The target is ribonuclease VapC36 from Mycobacterium tuberculosis.

Target sequence: MIVDTSAVVALVQGERPHATLVAAALAGAHSPVMSAPTVAECLIVLTARHGPVARTIFERLRSEIGLSVSSFTAEHAAATQRAFLRYGKGRHRAALNFGDCMTYATAQLGHQPLLAVGNDFPQTDLEFRGVVGYWPGVA

Starting nanobody, numbered sequentially along the chain: QVQLVESGGGLVRTGGSLRLSCAASGSTSSEFYVKWYRQAPGLQREWIATILDDGEASYASSVEGRFTGSRENEETVYLYLNNLEPEDTAVYYCEVYILFEFESYWGQGTQVTVSS

Backbone model:
Amino acid sequence: MIVDTSAVVALVQGERPHATLVAAALAGAHSPVMSAPTVAECLIVLTARHGPVARTIFERLRSEIGLSVSSFTAEHAAATQRAFLRYGKGRHRAALNFGDCMTYATAQLGHQPLLAVGNDFPQTDLEFRGVVGYWPGVA
Amino acid sequence: QVQLVESGGGLVRTGGSLRLSCAASGSTSSEFYVKWYRQAPGLQREWIATILDDGEASYASSVEGRFTGSRENEETVYLYLNNLEPEDTAVYYCEVYILFEFESYWGQGTQVTVSS
């Protein structure tokens, strides 16, 4: 299962229902994976919210959920461009940004489902497991 | 179930100091992080500090060097507020995050008022 930054942020914030639903999806999966550039994005996002201790928070979370980090190759870079052309902001209602396109490329090339929070990825052709973007104001 | 008790707020003059406390009790693990926030009237809640279970801490730039968090024991975290200014006037909240459960709990808030 490929994990997006939005899922990690939901877990760290501990807000219901997103944190609970993301945790449940992880419990049903083996080998959760995040690509190296998605880890970098995640650390920057967490640093804005928690300061420099964000690295310690992220490493403890990684250990708790068994999250591994994968390489991001030239093939992934090419797939990122294809994702932008198909689903990118200003081109499609999914409105994928730079980070989203890299996460999309990782999930597509790995033939794996994607765990994320929000409405962007559900509008793509990726397989979602534990998708949670439908909850705010409705649940 | 975790229960939070915040205390230590009050009225203080500019340049003064206060010690806020966040006490978490319940059946949960002692491995929790405390995040401090404040909310001035008419403004959004602002993150100000994160204190980890081993005492490692981070601060917002608006309070760094003036505020210091410390872990008293497995249930209690202090936030020392030094060199207070009128713009520090707010309700201060603690949030306790429990990593093993991916859940957070909020206190009721404690008022800090800084007079000129």

All structures and changes in binding described here come from computation, not experiment.

What does S58->R, in the binder's CDR2, do to the starting design?

Result: The modelled interface deteriorates sharply. Serine hydrogen-bonds to the backbone of target H50 and V53 and rests against G51 and V53, whereas the arginine mutant has no reliable placement. A long, charged side chain probably cannot fit so close to the target's main chain.

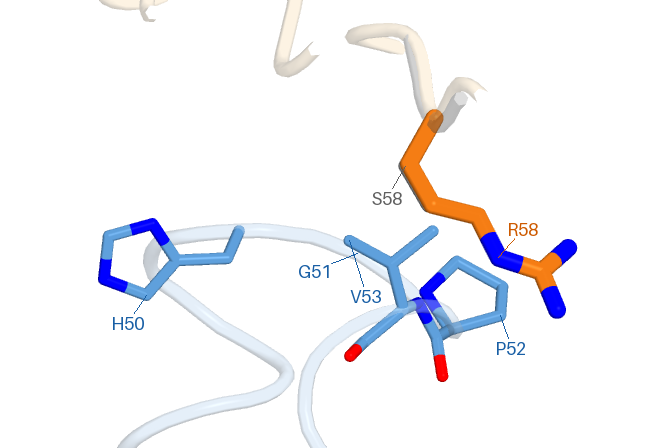
S58->R overlaid on the earlier pose near target H50, G51, P52 and V53, with the old side chain gray, the new one orange and target residues blue. Here and below, any dashes link polar atoms that lie close in one sampled model; a bond that most other predictions lack is treated as absent in the text.

How does an uncharged replacement, S58->L, fare?

Result: This mutant is a far poorer predicted binder, again without a dependable model of the complex. Leucine is bulkier than serine and lacks its hydroxyl, so charge alone is unlikely to explain the behaviour of this position.

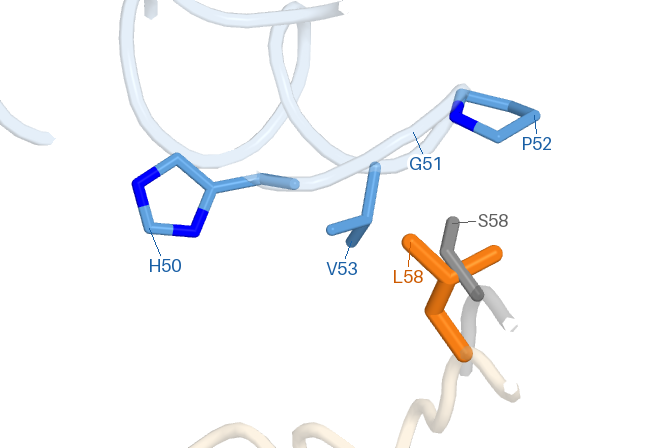
S58->L beside target H50, G51, P52 and V53.

What happens with S58->Y?

Result: The mutation is predicted to be strongly deleterious, and the binding arrangement becomes uncertain. Tyrosine has a hydroxyl, but at the far end of a large ring. Together, these substitutions suggest that the site needs a short hydrogen-bonding side chain. The starting design remains the current lead.

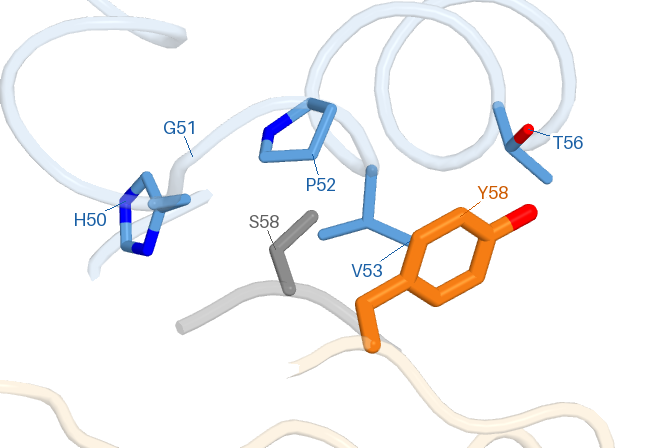
S58->Y beside target H50, G51, P52, V53 and T56.

What is the effect of L52->G, also in CDR2?

Result: It is expected to reduce affinity greatly. Leucine lies against target V53, T56 and I57, while the glycine mutant finds no convincing pose. Removing the side chain presumably uncovers this largely nonpolar helix surface and may loosen the binder's loop.

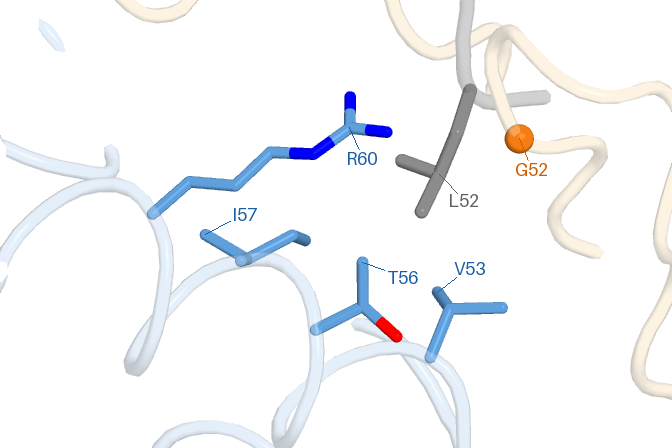
L52->G with target V53, T56, I57 and R60.

How does the CDR2 mutation T50->I compare?

Result: The modelled interface improves greatly, and this mutant becomes the current lead. Threonine touches target V53, whereas isoleucine packs against target H50. Elsewhere, binder L99 loses contact with target L61. Isoleucine keeps threonine's branched shape but replaces its hydroxyl with hydrocarbon, which may suit burial against the histidine ring, although the contacts alone do not explain so large a gain.

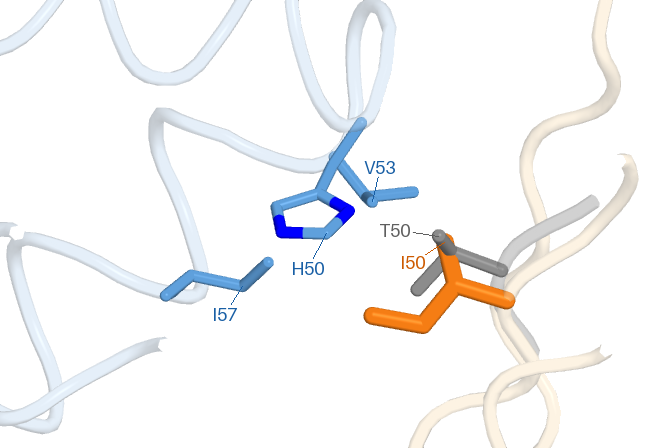
T50->I with target H50, V53 and I57.

With I50 in place, what does S104->L do in CDR3?

Result: It is far inferior by the score. Serine hydrogen-bonds to the backbone of target Q13, touches G14 and uses its own backbone to bond with R16. Leucine retains only the G14 contact. Binder K35 also loses its hydrogen bond to the backbone of target V12, while binder F100 gains target R60 and binder F102 trades target L61 for A23. The lost hydrogen bonds probably outweigh any new packing.

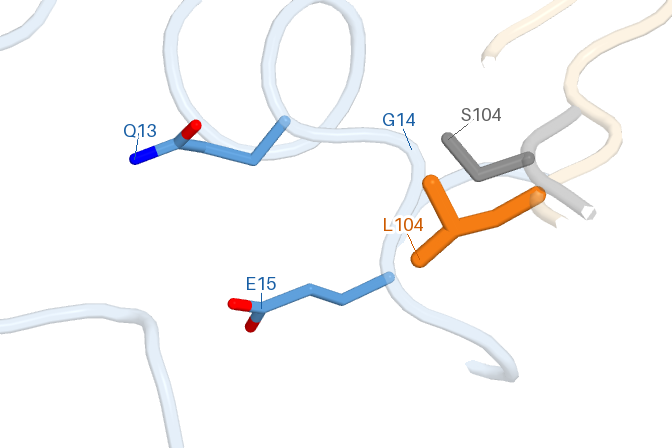
S104->L near target Q13, G14 and E15.

What follows from F100->I, in the same loop?

Result: This is a better predicted binder and takes over as the current lead. Both side chains lie against target E64, so the differences appear elsewhere: binder L99 regains target L61 and binder F102 picks up target A23, although framework W47 loses target R49. The smaller side chain may let its CDR3 neighbours settle onto nonpolar surface.

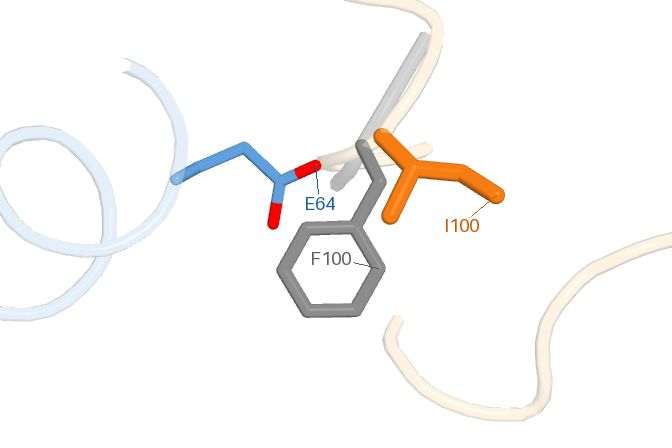
F100->I next to target E64.

How does the design, now carrying I50 and I100, respond to D53->Q in CDR2?

Result: The mutation is predicted to be neutral and is not kept. Aspartate forms a salt bridge with target R60, whereas glutamine makes no lasting contact. Binder E31 pairs with R60 instead, which plausibly compensates.

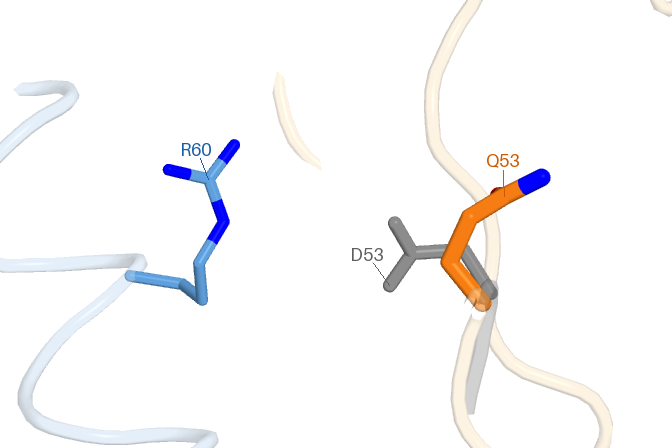
D53->Q and target R60.

What does Y105->P do at the end of CDR3?

Result: Predicted binding deteriorates severely, with no trustworthy pose for the mutant. Tyrosine only grazes target R16, so lost contact hardly accounts for this. Proline restricts the backbone and removes an amide hydrogen, which may distort the loop beside binder S104.

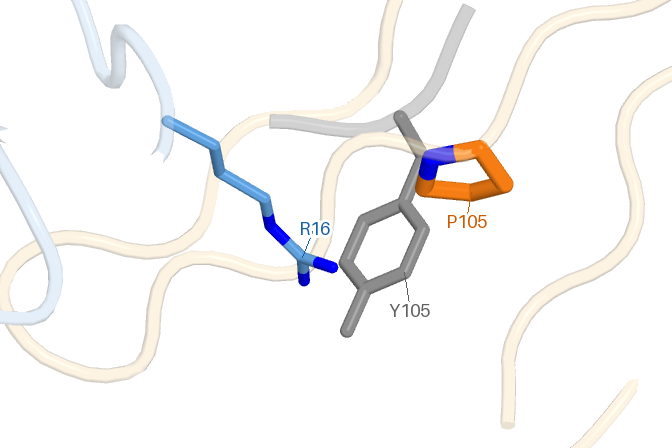
Y105->P near target R16.

What about D53->R?

Result: This mutation is expected to reduce affinity substantially. The salt bridge from position 53 to target R60 disappears, the new arginine finds no stable partner, and binder S104 loses its packing against target G14. Binder E31 pairs with R60 just as in the glutamine mutant, so the likely extra cost is a long, positive side chain near another arginine.

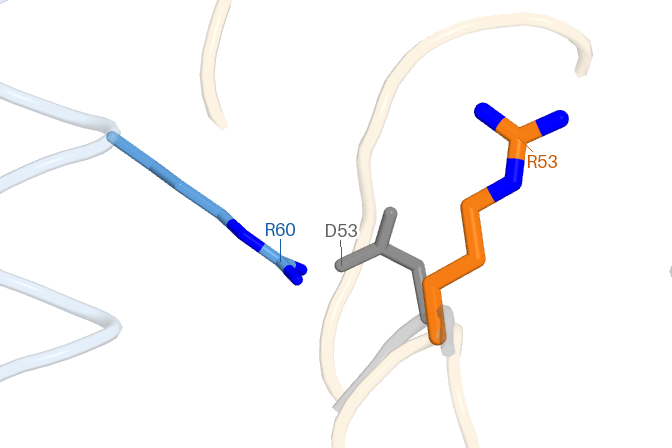
D53->R and target R60.

How does Y33->W, in CDR1, affect the design?

Result: It is superior by the score and joins I50 and I100 in the current lead. Tyrosine contacts target I57, while tryptophan spans both I57 and R60. Binder L52 gives up its own contact with I57. The broader ring probably helps by covering the isoleucine and the arginine together, since aromatic surfaces pack well against both.

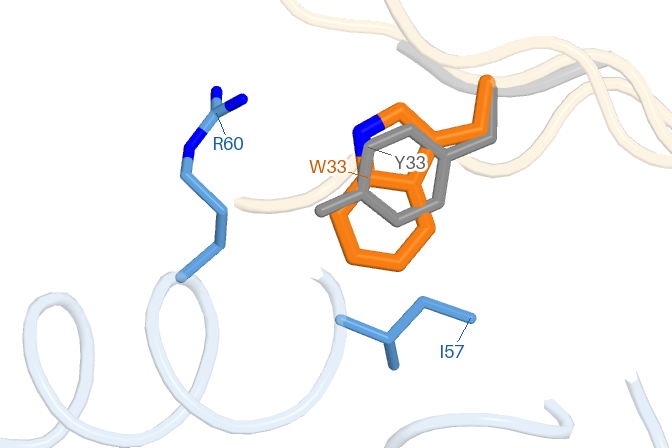
Y33->W with target I57 and R60.

What comes of D54->E in CDR2?

Result: The modelled interface is essentially unchanged, so aspartate stays. Binder D54 forms a salt bridge with target R60 in the starting design, but has no persistent target contact in the current lead. Glutamate keeps the charge, and its extra reach finds no partner.

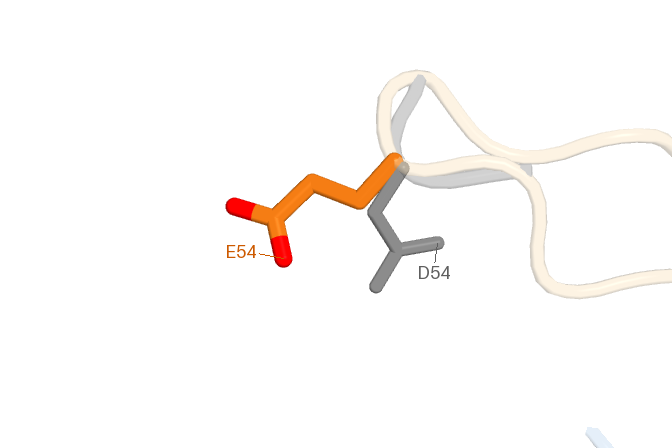
D54->E, with no target residue near enough to draw.

How does T28->A fare in CDR1?

Result: It is neither a better nor a poorer predicted binder, and it is not carried forward. Neither threonine nor alanine holds a contact with the target, which is consistent with a position outside the interface.

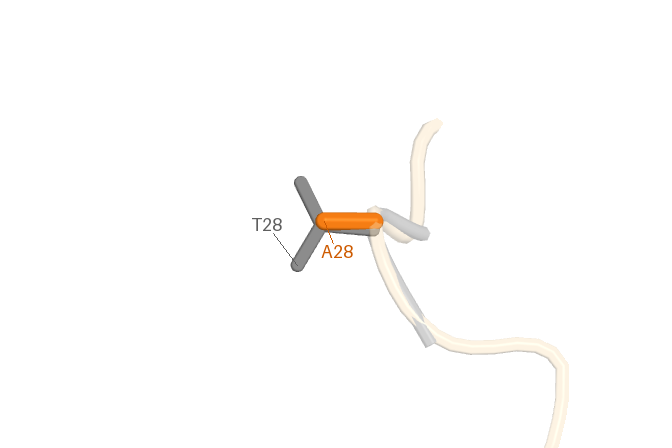
T28->A, with no target residue close enough to show.

What is the effect of E103->T in CDR3?

Result: Expected affinity stays about the same, and the current lead keeps its glutamate. That residue forms a salt bridge with target R16, whereas threonine merely brushes G14 and R16. The ion pair seems to contribute little, perhaps because water competes for both charges.

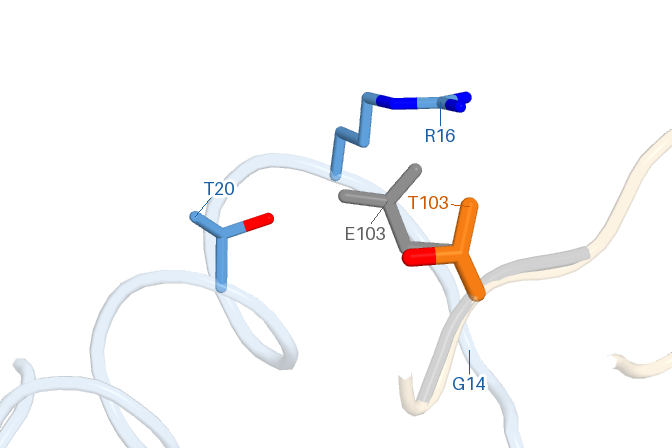
E103->T near target G14, R16 and T20.

What does D53->W do in CDR2?

Result: The mutation is predicted to be deleterious. Tryptophan packs against target R60 in place of the salt bridge. Binder E31 gains packing with R60, W33 shifts from R60 to target V12, and I50 adds target V53. Meanwhile, binder K35 loses its hydrogen bond to the V12 backbone, and binder E56 loses its packing against target T56. The bulky ring may compete with W33 for R60 and unsettle neighbouring contacts.

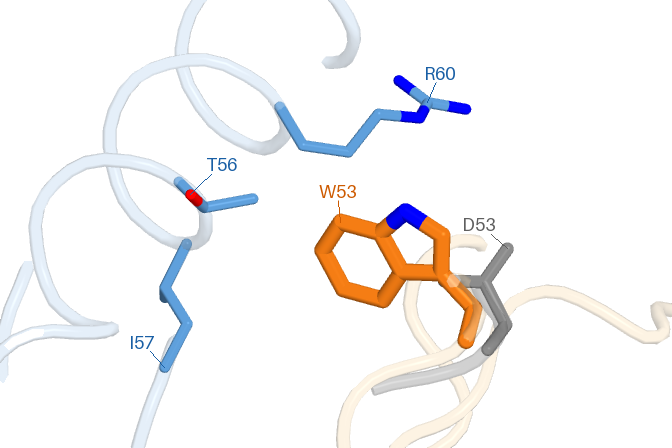
D53->W with target T56, I57 and R60.

The best design overall combines T50->I, F100->I and Y33->W. It is a far better predicted binder than the starting nanobody, and its interface is modelled with confidence.

Final sequence: QVQLVESGGGLVRTGGSLRLSCAASGSTSSEFWVKWYRQAPGLQREWIAIILDDGEASYASSVEGRFTGSRENEETVYLYLNNLEPEDTAVYYCEVYILIEFESYWGQGTQVTVSS

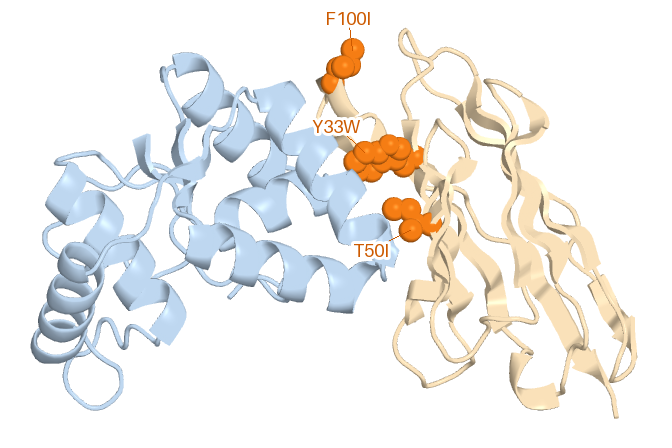
The final complex, with the target pale blue, the binder pale orange and the side chains that differ from the start as orange spheres.

For this target, the predictions favor hydrophobic side chains over the helices: binder I50 against target H50, L52 against T56, and W33 across I57 and R60. In CDR3 they prefer isoleucine to phenylalanine at position 100, with binder L99 and F102 covering the patch around target L61. Those two residues, like binder K35, W47, E56 and Y97, contact the target but remain untested.

Where the binder meets the target's backbone, the predictions favor small hydrogen-bonding residues, namely S58 and S104. Near target R60, binder position 53 suits aspartate, or glutamine with binder E31 supplying the salt bridge. Positions 28, 54 and 103 tolerate the substitutions tried. The changes to avoid, by these predictions, are bulk at 58 or 104, glycine at 52, proline at 105, and arginine or tryptophan at 53.